# Minibinder design against a Muribaculaceae DNA-binding response regulator

Target, a DNA-binding response regulator from Muribaculaceae (possibly a single domain of it): MSYQSCEINSTFMKMHPIMKHIESTSEQPCRILIADDEPLVCELMQFNLEKEGFEVDVFRNVDEAYQADLPNYNLFIIDVMMNDMMGMNFAHQLKQTKSTTSIPLIFCTACDGENDIINGLNSGADDYILKPFSMKEMIARVNAVLRRHRMSTPTPPAKVLTCRDMRINIDEMTVYIGDKLIDLTNNEFYLLTLFVNNRNRLFSHNEIIDTIWPGEMPVSRRTIDINIARLRKKLGSYAEQLVDRPGFGYGYVE

Starting binder: MDERMRRRLERLIEWVEEQLEIWKERRRRNGSGEADRRIEWLERYRAELLELLEEFDRRRRRRR

In silico complex, binder last:
Amino acid sequence: MSYQSCEINSTFMKMHPIMKHIESTSEQPCRILIADDEPLVCELMQFNLEKEGFEVDVFRNVDEAYQADLPNYNLFIIDVMMNDMMGMNFAHQLKQTKSTTSIPLIFCTACDGENDIINGLNSGADDYILKPFSMKEMIARVNAVLRRHRMSTPTPPAKVLTCRDMRINIDEMTVYIGDKLIDLTNNEFYLLTLFVNNRNRLFSHNEIIDTIWPGEMPVSRRTIDINIARLRKKLGSYAEQLVDRPGFGYGYVE
Amino acid sequence: MDERMRRRLERLIEWVEEQLEIWKERRRRNGSGEADRRIEWLERYRAELLELLEEFDRRRRRRR
Repeated sequence: MSYQSCEINSTFMKMHPIMKHIESTSEQPCRILIADDEPLVCELMQFNLEKEGFEVDVFRNVDEAYQADLPNYNLFIIDVMMNDMMGMNFAHQLKQTKSTTSIPLIFCTACDGENDIINGLNSGADDYILKPFSMKEMIARVNAVLRRHRMSTPTPPAKVLTCRDMRINIDEMTVYIGDKLIDLTNNEFYLLTLFVNNRNRLFSHNEIIDTIWPGEMPVSRRTIDINIARLRKKLGSYAEQLVDRPGFGYGYVE
Repeated sequence: MDERMRRRLERLIEWVEEQLEIWKERRRRNGSGEADRRIEWLERYRAELLELLEEFDRRRRRRR
């Protein structure tokens, strides 16, 4: 296993264009849990966040919040002092639990930014919102936290492309034909994934370069041809579906 | 859909105005720093919500 392989699996895959192309076909609203026992604050937050397109669930009781489907939220906004400090306990449990520790958390706290409680709480949260707060400031902080989290998060759950008995697992970078694992290099995998994800479409050399190796990766047309030839040898009978049309390019045709 | 949001916004403004009346009466009777802070907070939110309501109404006029 080379340095290149490890870097590609952890960092490069997050930024790789083919992964962005596949991810852009899956869209769900961001879900936010609010735990705060002041009814007007809850309604103000919920209204303004829902107006921005978020899906918001509000809990005014920590015991009910514990029973929510916690791992399926994208952000927690928790009033520290809720229910006589139970909000702090709830937040601590979220950060101690494997299924929720990576979900960003914003603390709400009483109006006093110089309070010792605020200083003691800074070590565990992704951001703080001081009460009383501007709704515009709250939205800006929510978006900032979500943006930072998105940049540091692993790729979404695995997508599998299937074509008859061939299965391509994008997160694992594995290809099976029937029960047999096909040993592909990273470049061969990227090419196969591009073509199978866009069946019956032909890609020119320039389109392949721009999609798989944009900008700073100088890949020759010859290098593409070599990788496709190697890929064909590994695909067995599926090689017939991987077509070459001179003047038009390569593609996967069913 | 816009109309449902507008009705929700109107109800929220009414709720904020009710809270303002409550806290202004408390300040009038007993004067306190807490009442002053709560009133200032509610006035800020009321202004923000009214701005949103005006924006909704501007969008509806432009669709004509």

Every structure and binding outcome described here is computed rather than measured.

## 1. Met5Phe

Met5, in the binder's first helix, rests against target Phe47 and Lys51. With phenylalanine here, computed binding goes down. The ring reaches the same residues, so it may simply fit less well than flexible methionine.

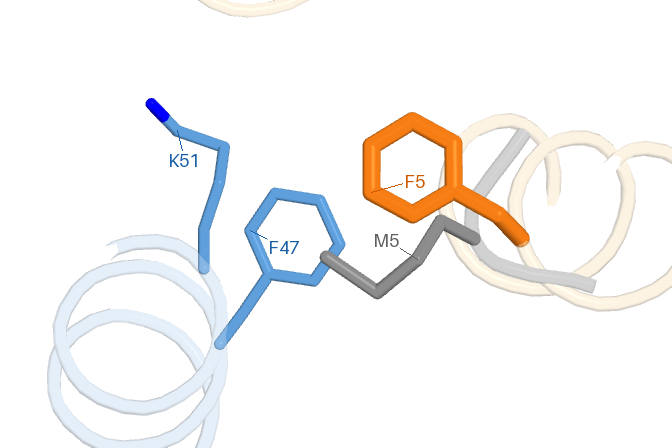
Met5Phe beside target Phe47 and Lys51, with the old side chain gray, the new one orange and target residues blue. Here and below, any dashes link polar atoms that lie close in one sampled model; the text counts only contacts that most of the models share.

## 2. Leu12Lys

Leu12, also in the first helix, lies against target Glu43, Leu44 and Phe47. The lysine mutant is predicted to bind far more weakly and has no reliable docked position. Burying a charge against Leu44 and Phe47 probably costs more than nearby Glu43 can repay.

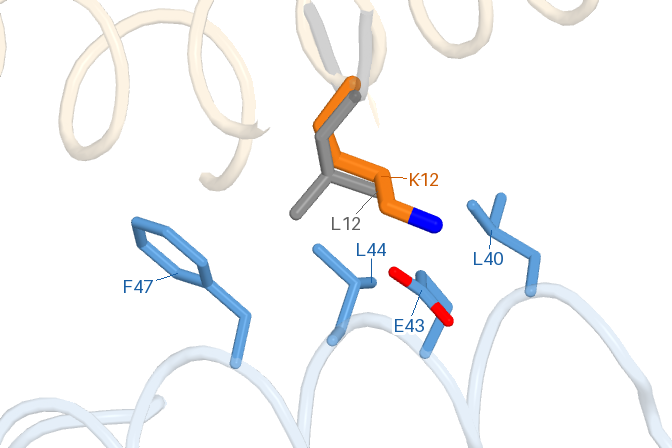
Leu12Lys overlaid on the parent's pose, with target Leu40, Glu43, Leu44 and Phe47.

## 3. Arg38Ala

In the binder's second helix, Arg38 forms a salt bridge with target Glu38. Shortening it to alanine is computed to be unfavorable. Ala38 makes no lasting contact, which suggests that the charge pair contributes.

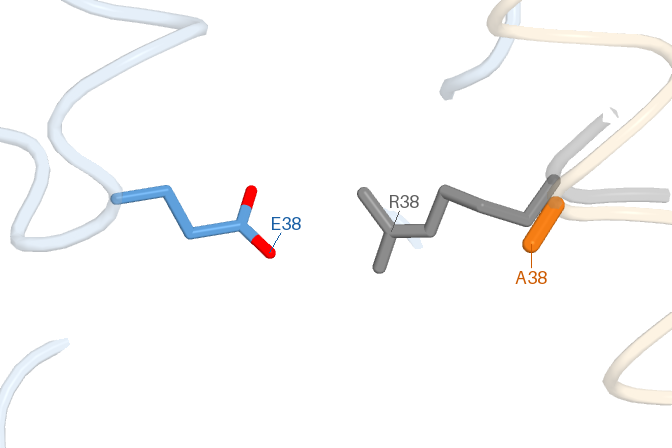
Arg38Ala near target Glu38.

## 4. Arg64Gln

Arg64 ends the binder chain and has no consistent contact with the target. Glutamine leaves computed binding essentially unchanged. It too stays clear of the interface, so the starting design remains the parent.

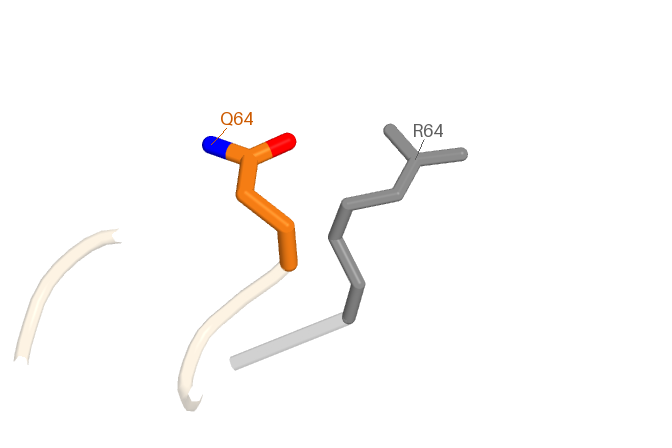
Arg64Gln, with no target residue close enough to show.

## 5. Trp41Ala

Trp41, in the second helix, leans on Pro132 in a target loop. Computed binding goes up with alanine, and this mutant becomes the parent. Ala41 still touches Pro132, so the bulky indole may have been keeping the helix from settling against the loop.

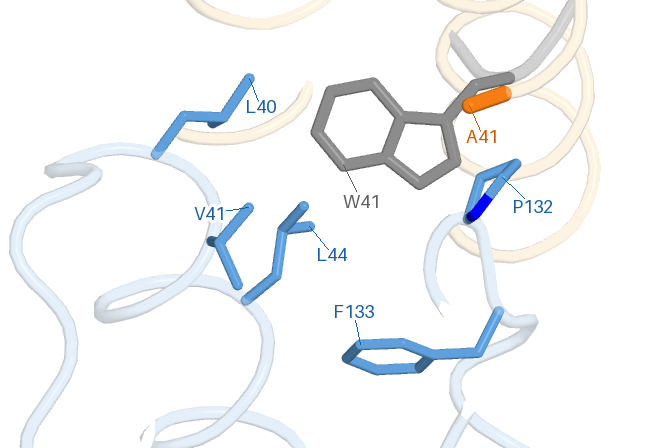
Trp41Ala with target Leu40, Val41, Leu44, Pro132 and Phe133.

## 6. Met5Phe

The methionine that meets target Phe47 and Lys51 is again replaced, now in the Ala41 parent. Computed binding drops sharply, and the binder cannot be placed with confidence. A rigid ring seems to suit this site poorly in both backgrounds, though why the penalty is larger here is unclear.

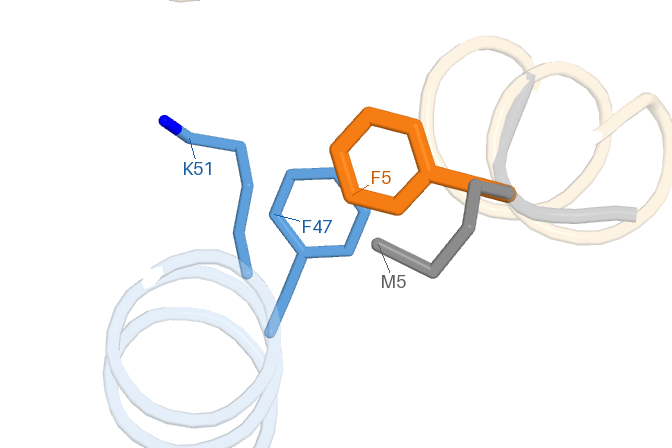
Met5Phe overlaid on the parent's pose, beside target Phe47 and Lys51.

## 7. Trp15Tyr

Trp15, in the first helix, covers target Pro39, Leu40 and Glu43. The tyrosine mutant is predicted to bind about as well as the parent and is not kept.

Tyr15 touches only Leu40. The binder also loses the salt bridge from Arg8 to target Glu43, and the contacts of Gln19 with Leu40 and Arg44 with Ser134. In exchange, binder Tyr45 reaches Leu40 and Pro132, and Glu48 hydrogen-bonds to the backbone of target Lys136. These shifts may cancel out.

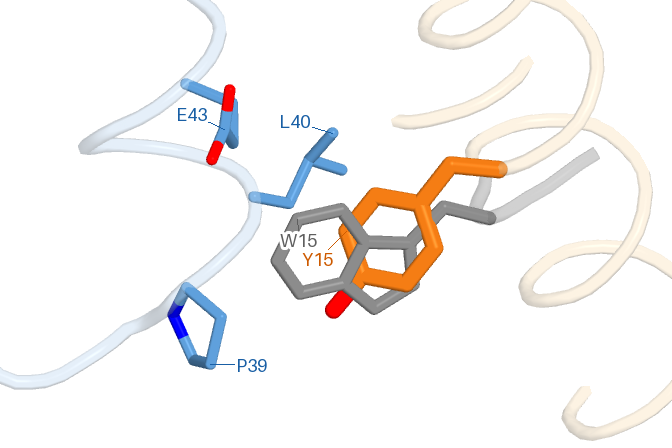
Trp15Tyr with target Pro39, Leu40 and Glu43.

## 8. Leu12Asn

Asparagine replaces the leucine seated against target Glu43, Leu44 and Phe47. The mutation is computed to be strongly unfavorable, leaving the docking uncertain. A neutral amide fares as poorly as lysine, which points to a need for nonpolar packing here.

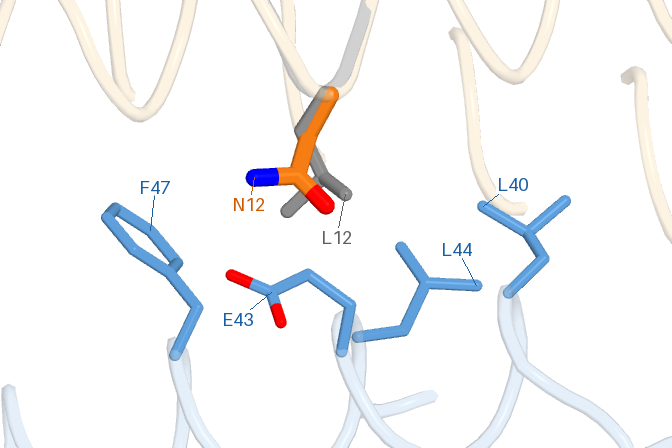
Leu12Asn overlaid on the parent's pose, with target Leu40, Glu43, Leu44 and Phe47.

## 9. Arg44Met

Arg44, in the second helix, touches target Ser134. The methionine mutant is predicted to bind more tightly and takes over as parent. Met44 spreads across Pro132, Phe133 and Ser134. An uncharged, flexible side chain likely suits this partly hydrophobic loop better than arginine does.

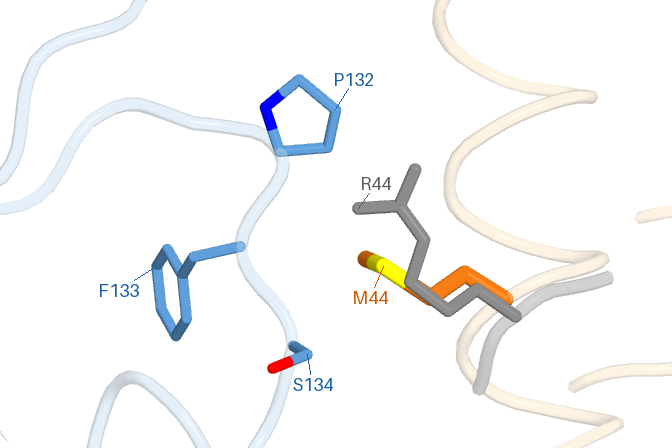
Arg44Met with target Pro132, Phe133 and Ser134.

## 10. Tyr45Arg

Tyr45, in the second helix, sits against target Leu44 and Met135. Arginine sends computed binding steeply down, and no dependable pose emerges. The likely cause is the exchange of an aromatic ring for a charge on a hydrophobic surface.

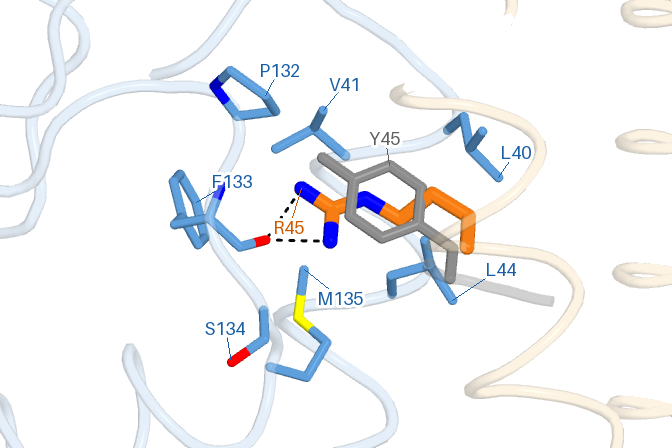
Tyr45Arg among target residues including Leu44, Phe133 and Met135.

## 11. Leu52Ile

Farther along the second helix, Leu52 contacts target Lys51. Isoleucine is computed to be favorable and is carried forward. Ile52 has the same partner, so the contacts do not explain the gain, although its different branching may fit the lysine's aliphatic stem better.

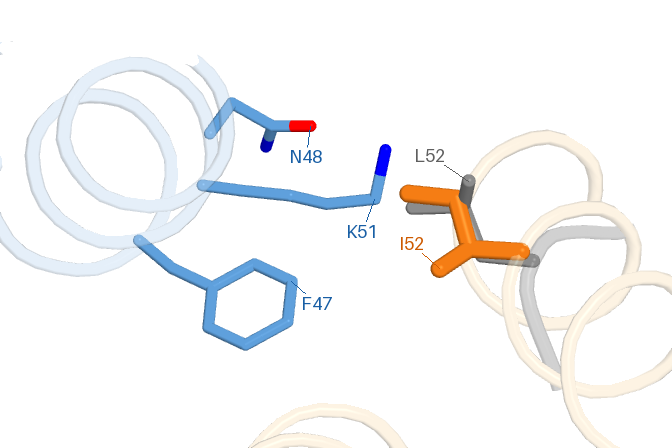
Leu52Ile with target Phe47, Asn48 and Lys51.

## 12. Leu9Tyr

Leu9, in the first helix, rests on target Phe47. With tyrosine, the binder is predicted to bind much more weakly and loses its well-defined placement. The larger ring, with its polar hydroxyl, may not fit beside Phe47.

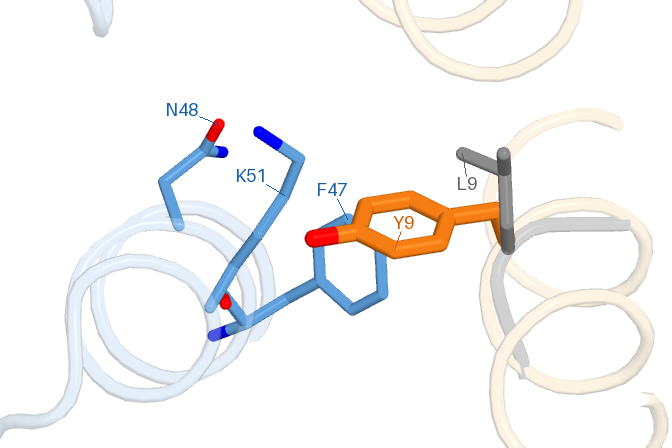
Leu9Tyr overlaid on the parent's pose, with target Phe47, Asn48 and Lys51.

## 13. Arg59Glu

Arg59 lies late in the second helix, without a stable target partner. Reversing its charge is computed to be neutral, and the parent stands. Glu59 finds no partner either, consistent with a position outside the interface.

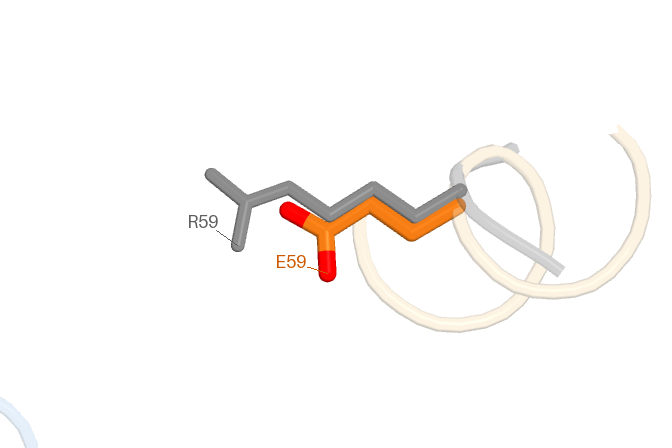
Arg59Glu with the parent overlaid on the mutant's pose and no target residue close enough to show.

## 14. Gln19Glu

Gln19, in the first helix, only grazes target Leu40. Computed binding holds level with glutamate, which is not adopted. Glu19 makes fuller contact with Leu40, but a leucine offers its charge nothing to pair with.

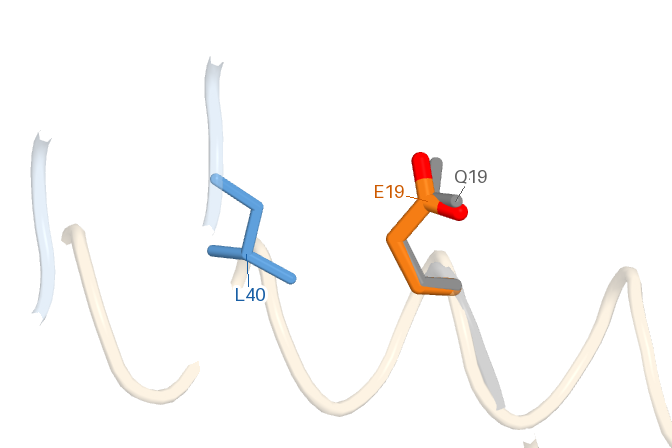
Gln19Glu beside target Leu40.

## 15. Tyr45Arg

Arginine again replaces the tyrosine that contacts target Leu44 and Met135, this time in the Ile52 parent. Computed binding goes down by a wide margin.

Arg45 keeps those partners and adds a hydrogen bond to the backbone of Phe133. However, binder Leu12 loses target Leu44, and binder Glu48 loses its hydrogen bond to Ser134. The new bond apparently cannot make up for the missing ring and the disturbed contacts around it.

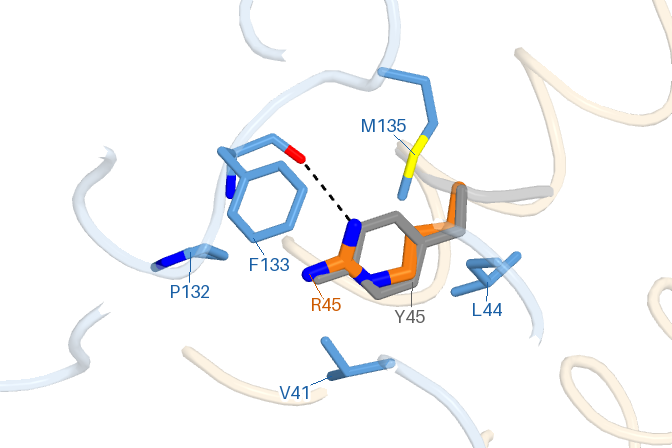
Tyr45Arg with target Val41, Leu44, Pro132, Phe133 and Met135.

## 16. Glu48Asn

Glu48, in the second helix, lies against target Ser134 and Met135, hydrogen-bonding to the serine and to the methionine's backbone. The asparagine mutant is predicted to bind more weakly. Asn48 still touches Met135 but loses the hydrogen bonds, probably because it is shorter and, being uncharged, a weaker acceptor.

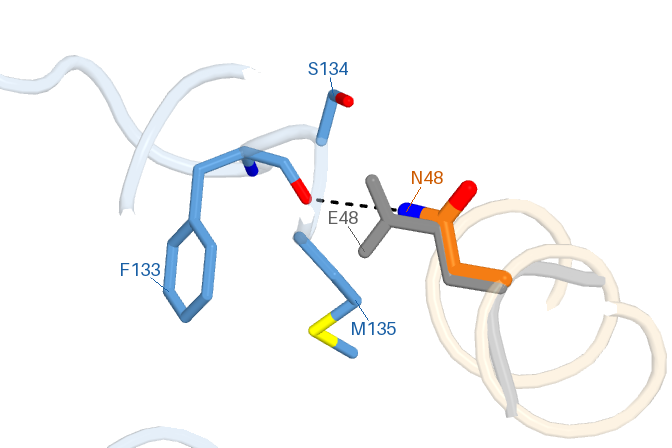
Glu48Asn with the parent overlaid on the mutant's pose, beside target Phe133, Ser134 and Met135.

## 17. Leu9Ala

Alanine replaces the leucine that meets target Phe47. Computed binding stays about the same, and the parent keeps Leu9. Ala9 still touches Phe47. Binder Glu48 gains a hydrogen bond to the backbone of target Lys136, while Arg8 loses its salt bridge to Glu43. Taken with the tyrosine mutant, this suggests that position 9 tolerates shrinking far better than added bulk.

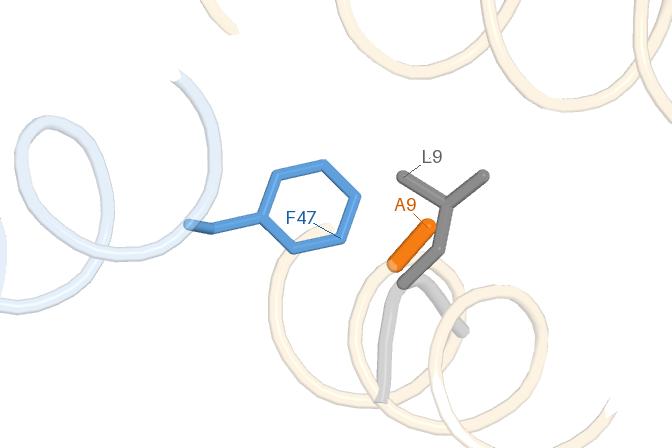
Leu9Ala beside target Phe47.

## The resulting design

The best design is Trp41Ala + Arg44Met + Leu52Ile, with all its mutations in the second helix. It is predicted to bind far more tightly than the starting binder, through a confidently modelled interface.

Final binder: MDERMRRRLERLIEWVEEQLEIWKERRRRNGSGEADRRIEALEMYRAELLEILEEFDRRRRRRR

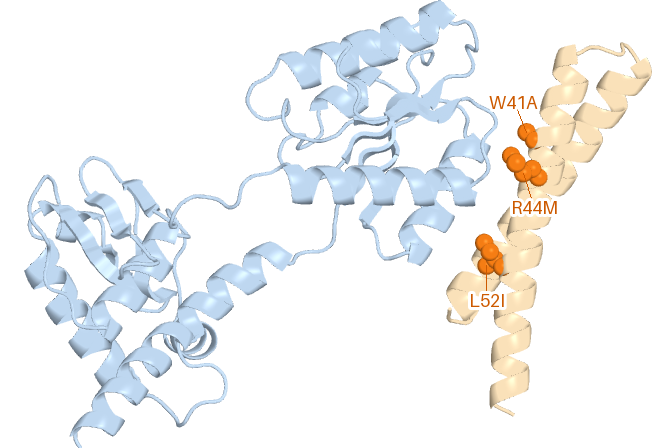
The final complex, with the target pale blue, the binder pale orange and the mutated side chains as orange spheres.

## What this target wants

The predictions favor nonpolar cover for the target's helical patch of Leu40, Leu44 and Phe47, and for neighboring Met135. Binder Leu12 and Tyr45 appear central: lysine or asparagine at 12 and arginine at 45 carry large computed penalties. Near target Phe47 and Lys51, the models prefer methionine at 5, leucine or alanine at 9, and isoleucine at 52. The aromatic rings tried at 5 and 9 are best avoided. Position 15 accepts tryptophan or tyrosine, while Val16 and Leu49 add packing that remains untested by mutation.

Facing the target loop from Pro132 to Ser134, the predictions favor a small residue at binder position 41, methionine over arginine at 44, and glutamate at 48 to hydrogen-bond with Ser134 and the Met135 backbone.

Binder Arg8 pairs with target Glu43 and Glu50, and binder Glu51 with target Lys136, though neither is mutated here. Arg38 is favored over alanine in the starting design, even though its salt bridge is not among the final model's contacts. The charge changes tried at binder positions 19, 59 and 64 make little difference to predicted binding.